The target is a metal-sulfur cluster assembly factor from Anaerolineae, possibly a single domain of it.

Target sequence: MTGLGSYSETKIERGEVEAIREALRGVFDPEIGMSVVDLGLIREIIPTEEGVEIKMILTTPFCPLASLMVSQVQSAAESAVDRPVKVTLGTEPWHPSMMSREWPA

Starting nanobody, numbered sequentially: QVQLVESGGGLVQAGGSLRLSCAASGSTSSIFLMGWYRQAPGKERELVAAIMVASGNAYYADSVKGRFTISRDNAKNTVYLQMNSLKPEDTAVYYCAAMLKGSLPTYWGQGTQVTVSS

A model of the two together, with the target as the first chain:
């Protein structure tokens, strides 16, 4: 019955991703004051058997607060799911088109 | 509150150049990003170019790289878009935008028409 097991795990995994994304809206870039989600800094959220992997980037390379931001992302994500979370910094350059701010009316 | 005043749009033949200007006034100290978006008829608005106020780092859409240059005069709170080698596909209304820190709103200009004839 692989289909039933796969469906259940996929539905739980989608729920975890959305719970983490919602929690991360409360984590802010300390210089810009916008959430890491709105700035498009969260590039991947991948549930695995051991926990959840998150890949993130920064708006500025060599940010002196990088480890603080990583720690805040990890803590917020772990509070949202009952599983270990690993956060890694990527090297993809940030671009303003990554932001999710809507076009004003 | 921020006000943005655009200028420099118009009609130009393909291969020509235009320079857009956007002067910001009001409570400008919270601006972290200024730039230009464009919207052609029947298309969604798209980012053209932006400049990070603090660093001066410039960002471009792939379609304009090498042809357009964004710059900022911090003393005048003014952003410029130099548009060279213009193509008919660049025809659009160009909007200046200023994004403010925190939960503060994004401010937009009224738009300036750029028309590139073949």
């Amino acid at each position: 019955m692989t289909g039933l097991g796969s469906y259940s795990e996929t539905k739980i995994e989608r729920g975890e991703v959305e719970a983490i994304r919602e929690a991360l809206r409360g984590v802010f870039d300390p210089e810009i004051g916008m959430s890491v989600v709105d700035l498009g800094l969260i590039r991947e959220i991948i549930p695995t058997e051991e926990g959840v992997e998150i890949k993130m980037i920064l708006t500025t390379p060599f940010c002196p607060l990088a480890s603080l931001m990583v720690s805040q992302v990890q803590s917020a994500a772990e509070s949202a799911v009952d599983r270990p979370v690993k956060v890694t910094l990527g090297t993809e350059p940030w671009h303003p088109s990554m932001m999710s701010r809507e076009w004003p009316a | 509150q921020v006000q943005l005043v655009e200028s420099g749009g118009g009609l130009v033949q393909a291969g020509g150049s235009l320079r857009l200007s956007c002067a910001a006034s009001g409570s400008t100290s919270s601006i972290f990003l200024m730039g230009w978006y464009r919207q052609a008829p029947g298309k969604e608005r798209e980012l053209v170019a932006a400049i990070m106020v603090a660093s001066g780092n410039a960002y471009y859409a792939d379609s304009v790289k090498g042809r357009f240059t964004i710059s900022r005069d911090n003393a005048k709170n003014t952003v410029y878009l130099q548009m060279n080698s213009l193509k008919p596909e660049d025809t659009a209304v160009y909007y200046c935008a200023a994004m403010l820190k925190g939960s503060l709103p994004t401010y937009w200009g009224q738009g300036t028409q750029v028309t590139v004839s073949s």

Plausible as they may be, all the structures and binding effects described here were computed, not measured.

The first step, Met52→Gln/Tyr59→His/Lys101→Ile/Gly102→Gln, gave much lower predicted affinity than the starting design. In CDR2, Met52 had packed against target Trp94, and Tyr59 against Trp94, His95 and Pro96. In CDR3, Lys101 had touched target Ile32, while the backbone of Gly102 hydrogen-bonded to Ile32 and Arg101. The variant could not be placed reliably, though polar replacements in CDR2 may have suited those ring surfaces poorly.

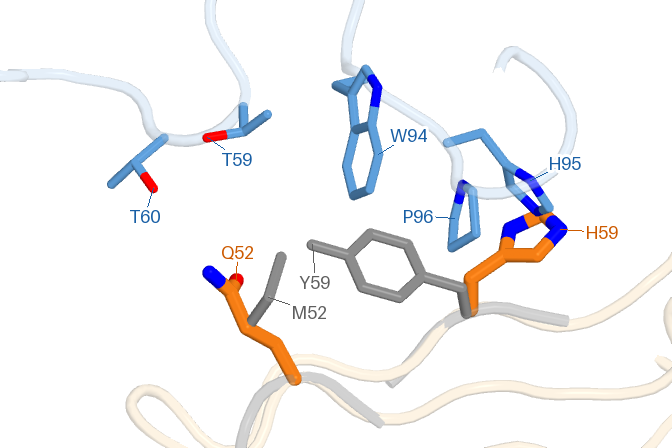
Tyr59→His/Met52→Gln overlaid on the earlier pose near target Trp94, His95 and Pro96, with old side chains gray, new ones orange and target residues blue. These views use one predicted model apiece and draw its polar contacts as dashes; the discussion ignores those that don't recur across predictions.

Leu33→Ile/Gly102→Pro was also expected to be a far weaker binder than the start. Leu33, in CDR1, had rested on target Pro96, and no dependable pose emerged for the variant. Proline restricts the backbone and lacks an amide hydrogen, which could have disrupted the bonding at position 102.

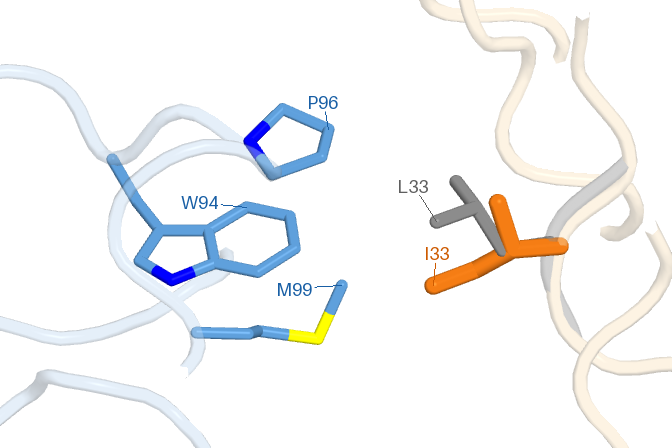
Leu33→Ile overlaid on the earlier pose beside target Trp94, Pro96 and Met99.

With Met52→Leu/Tyr59→Phe, predicted affinity was lower. Leu52 reached target Thr59 as well as Trp94, and Phe59 kept the tyrosine's packing partners. The pose shifted, bringing binder Leu33 and Met99 against target Trp103. These contacts do not explain the decline.

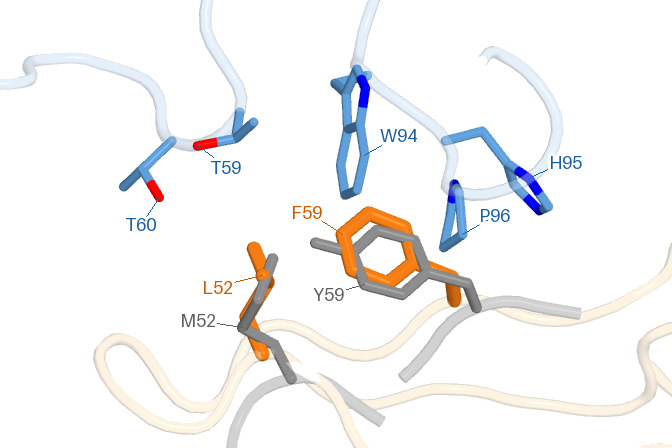
Tyr59→Phe/Met52→Leu near target Thr59, Trp94, His95 and Pro96.

Gly102→Met/Leu104→Thr, both in CDR3, was expected to be a weaker binder. Met102 kept the backbone bond to target Ile32 and packed on Gly33, but both mutated positions lost their bonds to target Arg101. The nanobody shifted, gaining some packing but losing framework contacts from Arg45 to target Trp103 and from Tyr60 to target His95. The lost hydrogen bonds may have outweighed the gains.

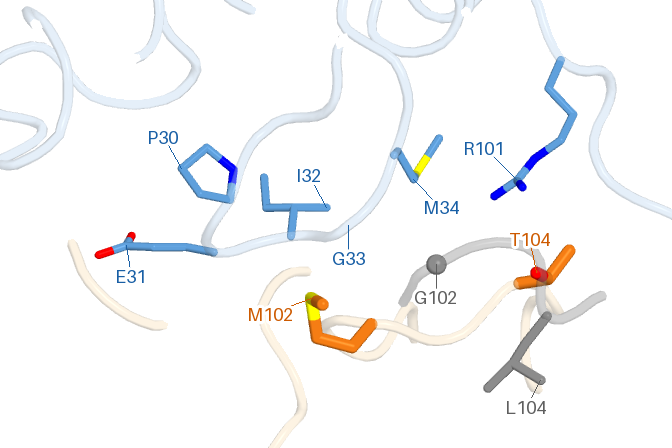
Gly102→Met/Leu104→Thr near target Ile32, Gly33 and Arg101.

Phe32→Trp/Met52→Leu/Ser55→Gln/Ala97→Ser had higher predicted affinity and became the running best. In CDR1, Phe32 had touched only target Ile32 and Met34, whereas the larger tryptophan also reached Leu39, Trp94 and Met99. Gln55 in CDR2 gained packing on target Thr60, and binder Met99 in CDR3 on target Met34. Leu52 only grazed the target, and Ser97 in CDR3 made no steady contact. Fuller coverage of the hydrophobic patch was a likely contributor, although the four mutations came together.

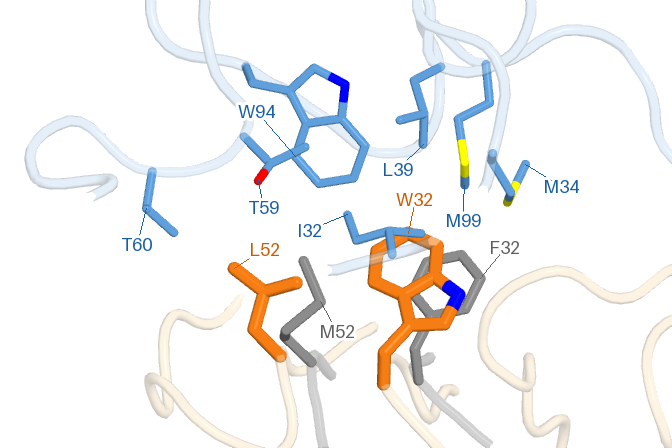
Phe32→Trp/Met52→Leu among target Ile32, Met34, Leu39, Trp94 and Met99.

Predicted affinity fell far below the running best with Trp32→Tyr/Leu104→Lys, and the pose became uncertain. Leu104 had only brushed target Glu102, so suspicion fell on position 32, where tyrosine offered a smaller ring and a polar hydroxyl to a greasy surface.

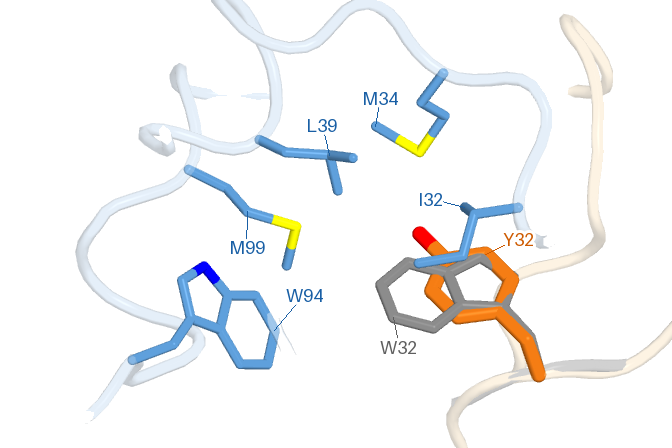
Trp32→Tyr overlaid on the earlier pose near target Ile32, Met34, Leu39, Trp94 and Met99.

Thr28→Ile/Trp32→Phe/Ala54→Gly/Lys101→Arg was expected to be a much weaker binder. Positions 28 in CDR1 and 54 in CDR2 made no steady contact before or after, and arginine at 101 packed on target Ile32 as lysine had. Phe32, however, no longer reached target Leu39, Trp94 or Met99, the most evident explanation.

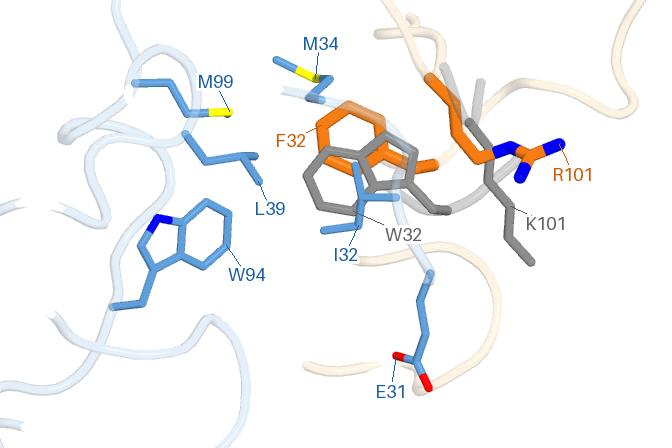
Trp32→Phe/Lys101→Arg near target Ile32, Met34, Leu39, Trp94 and Met99.

For Trp32→Ala/Gln55→Tyr/Tyr59→Leu/Lys101→Tyr, predicted affinity was far lower. All four original residues had touched the target, and the variant found no reliable placement. Removing the aromatic rings at 32 and 59 probably sacrificed much of the buried surface.

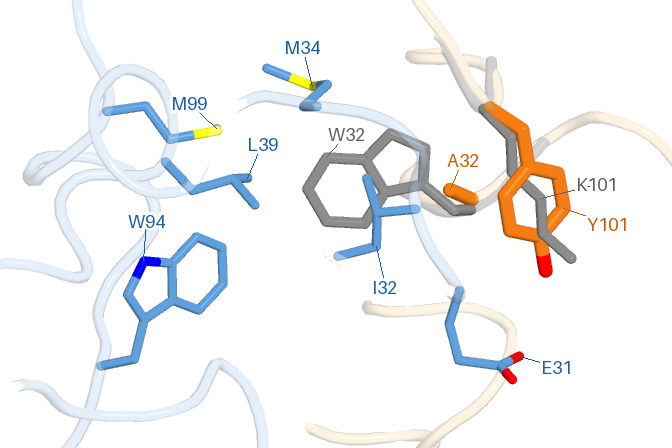
Trp32→Ala/Lys101→Tyr overlaid on the earlier pose near target Ile32, Met34 and Trp94.

Tyr59→Trp/Met99→Asn/Lys101→Asn/Leu104→Arg also gave much lower predicted affinity. Trp59 kept its packing and added a hydrogen bond to the backbone of target Trp94. But Asn99 lost target Met34 and scarcely met target Met99, Asn101 only skimmed Glu31 and Ile32, and Arg104 had no steady partner. Binder Tyr60 also lost its bond to His95. Short, polar asparagines were probably poor substitutes for long side chains lying on nonpolar residues.

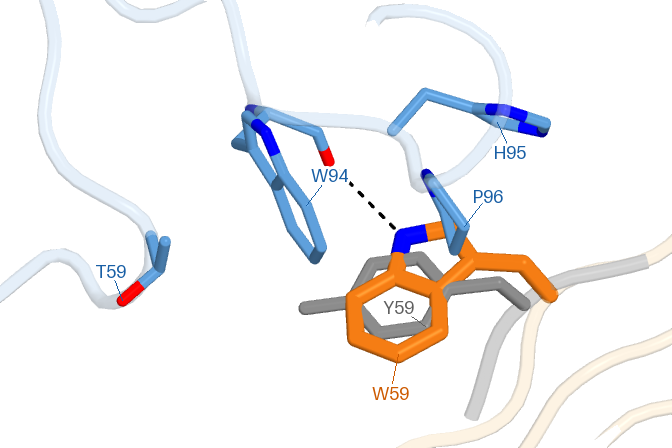
Tyr59→Trp beside target Trp94, His95 and Pro96.

A far weaker binder was expected from Leu52→Thr/Tyr59→Lys/Lys101→Trp/Gly102→Tyr, which yielded no trustworthy pose. Lysine replaced the ring that had lain on target Trp94, His95 and Pro96, while two bulky aromatics entered CDR3 where it had run close to target Ile32. Either change could have spoiled the fit.

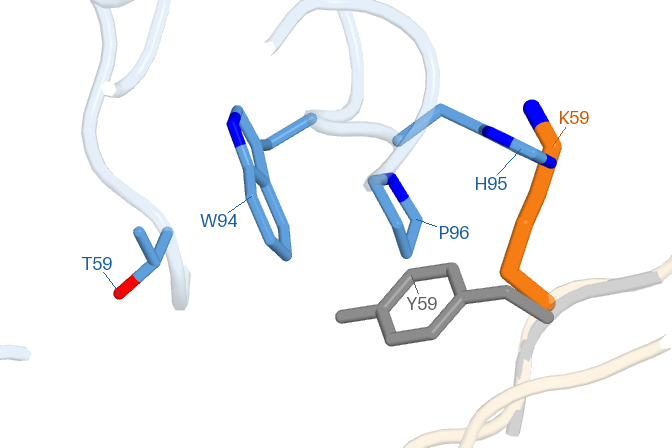
Tyr59→Lys overlaid on the earlier pose beside target Trp94, His95 and Pro96.

Ala54→Arg/Tyr59→Phe raised predicted affinity and became the running best. Where alanine had made no steady contact, the long, positively charged Arg54 formed a salt bridge with target Glu31. Phe59 preserved the packing on target Trp94, His95 and Pro96. Since phenylalanine had also appeared in a weaker variant, the salt bridge was the likelier source of the gain.

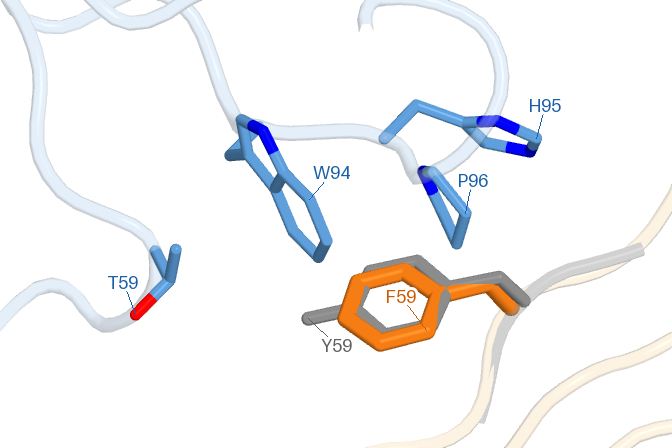
Tyr59→Phe against target Trp94, His95 and Pro96.

Predicted affinity was much lower after Trp32→Phe/Phe59→Tyr. Phe32 kept most of the hydrophobic patch but lost target Trp94, and binder Arg54 lost its salt bridge. Tyr59 gained a hydrogen bond to the backbone of target Thr59, apparently too little to compensate.

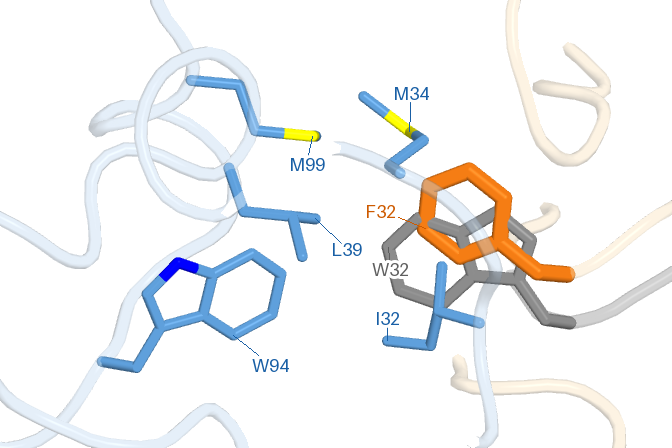
Trp32→Phe among target Ile32, Met34, Leu39, Trp94 and Met99.

Gln55→Glu/Phe59→Tyr/Lys101→His/Gly102→Pro was expected to be a far weaker binder. Glu55 still packed on target Thr60, but may have been repelled by target Glu31. Tyr59 again bonded to target Thr59, and binder Thr106 picked up target Trp103. His101 made only glancing contact, and Pro102 packed on target Gly33 and Met34 without the backbone bond to Ile32. Loosening this CDR3 attachment may have been costly.

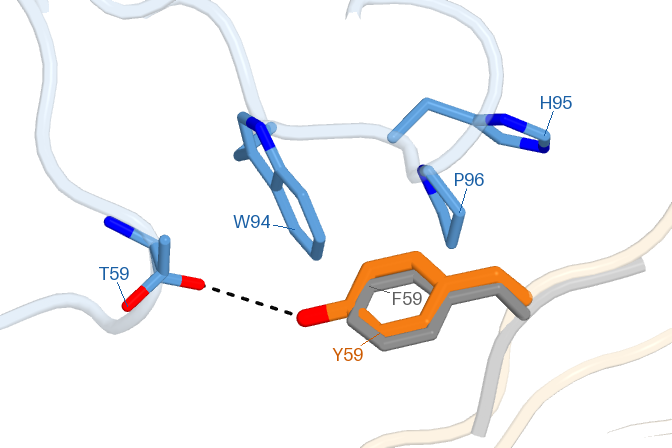
Phe59→Tyr beside target Thr59, Trp94, His95 and Pro96.

With Trp32→Tyr/Leu104→Asn, predicted affinity was again much lower, and no pose could be assigned with confidence. Leu104 had been only lightly touching target Arg101. Two different partners at 104 had now accompanied Tyr32 with the same result, pointing toward the loss of tryptophan.

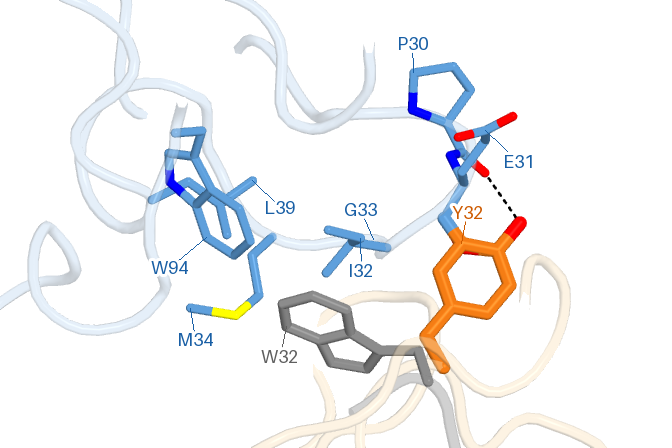
Trp32→Tyr near target Ile32, Met34, Leu39 and Trp94.

Leu104→Gly/Pro105→Arg was expected to be a stronger binder and became the running best. Gly104 just grazed target Met34, and position 105, also in CDR3, made no steady contact in either form. Elsewhere, binder Gln55 gained a hydrogen bond to target Glu31, while binder Leu33 left Pro96. The mutated residues' own contacts do not explain the gain, but a more flexible loop may have let the interface settle differently.

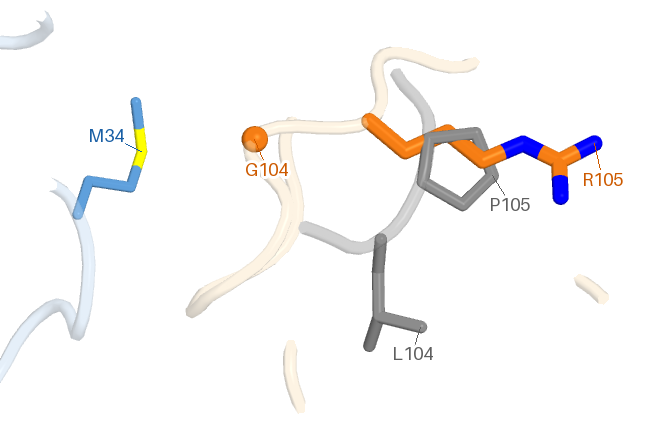
Leu104→Gly/Pro105→Arg near target Met34, with the old binder overlaid on the new pose.

Trp32→Phe/Gln55→Val/Phe59→Tyr/Lys101→Arg had far lower predicted affinity. Phe32 retreated to target Ile32 and Met34, and Val55, with no polar side chain, lost the bond to Glu31 and most of the contact with Thr60. Positions 59 and 101 kept their packing, and binder Leu33 regained target Pro96. The losses at 32 and 55 were the probable causes.

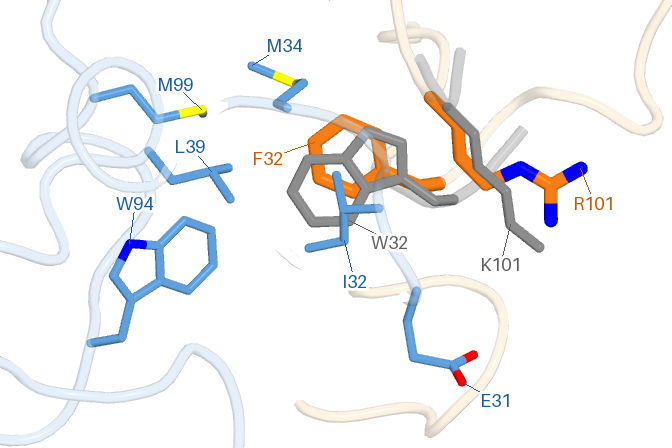
Trp32→Phe/Lys101→Arg near target Ile32, Met34, Leu39, Trp94 and Met99.

The best design overall therefore carried Phe32→Trp/Met52→Leu/Ala54→Arg/Ser55→Gln/Tyr59→Phe/Ala97→Ser/Leu104→Gly/Pro105→Arg. Its interface was modelled with confidence, and its predicted affinity was far higher than that of the start.

Final sequence: QVQLVESGGGLVQAGGSLRLSCAASGSTSSIWLMGWYRQAPGKERELVAAILVRQGNAFYADSVKGRFTISRDNAKNTVYLQMNSLKPEDTAVYYCSAMLKGSGRTYWGQGTQVTVSS

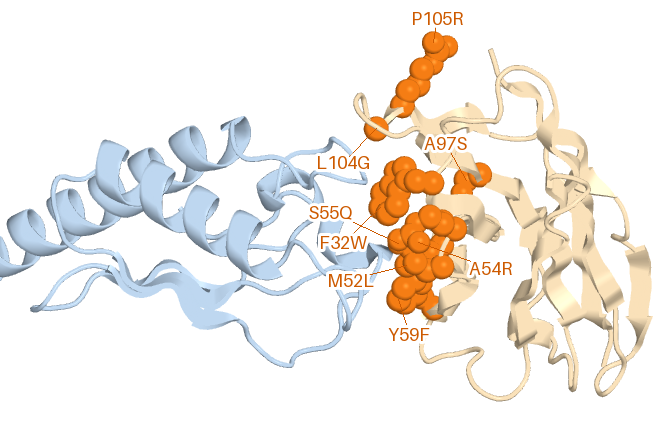
The final complex, with the target pale blue, the binder pale orange and side chains that differ from the start as orange spheres.

The predictions favored, above all, tryptophan at binder position 32, spanning target Ile32, Met34, Leu39, Trp94 and Met99. Every variant that replaced it was expected to be much weaker, though none changed it alone. They also favored an aromatic ring at 59 against target Trp94, His95 and Pro96, supported by framework Leu47 on Pro96 and the backbone bond from Tyr60 to His95. Target Glu31 was best served by a positive charge at 54 and a neutral hydrogen-bonding side chain at 55. In CDR3, the favored arrangement kept long side chains, Met99 and Lys101, on the target's nonpolar residues, with Gly102 bonded to the backbone of target Ile32. The changes to avoid, judging from combined mutations, were smaller residues at 32, nonaromatic ones at 59, short polar ones at 99 and 101, and proline or bulky ones at 102.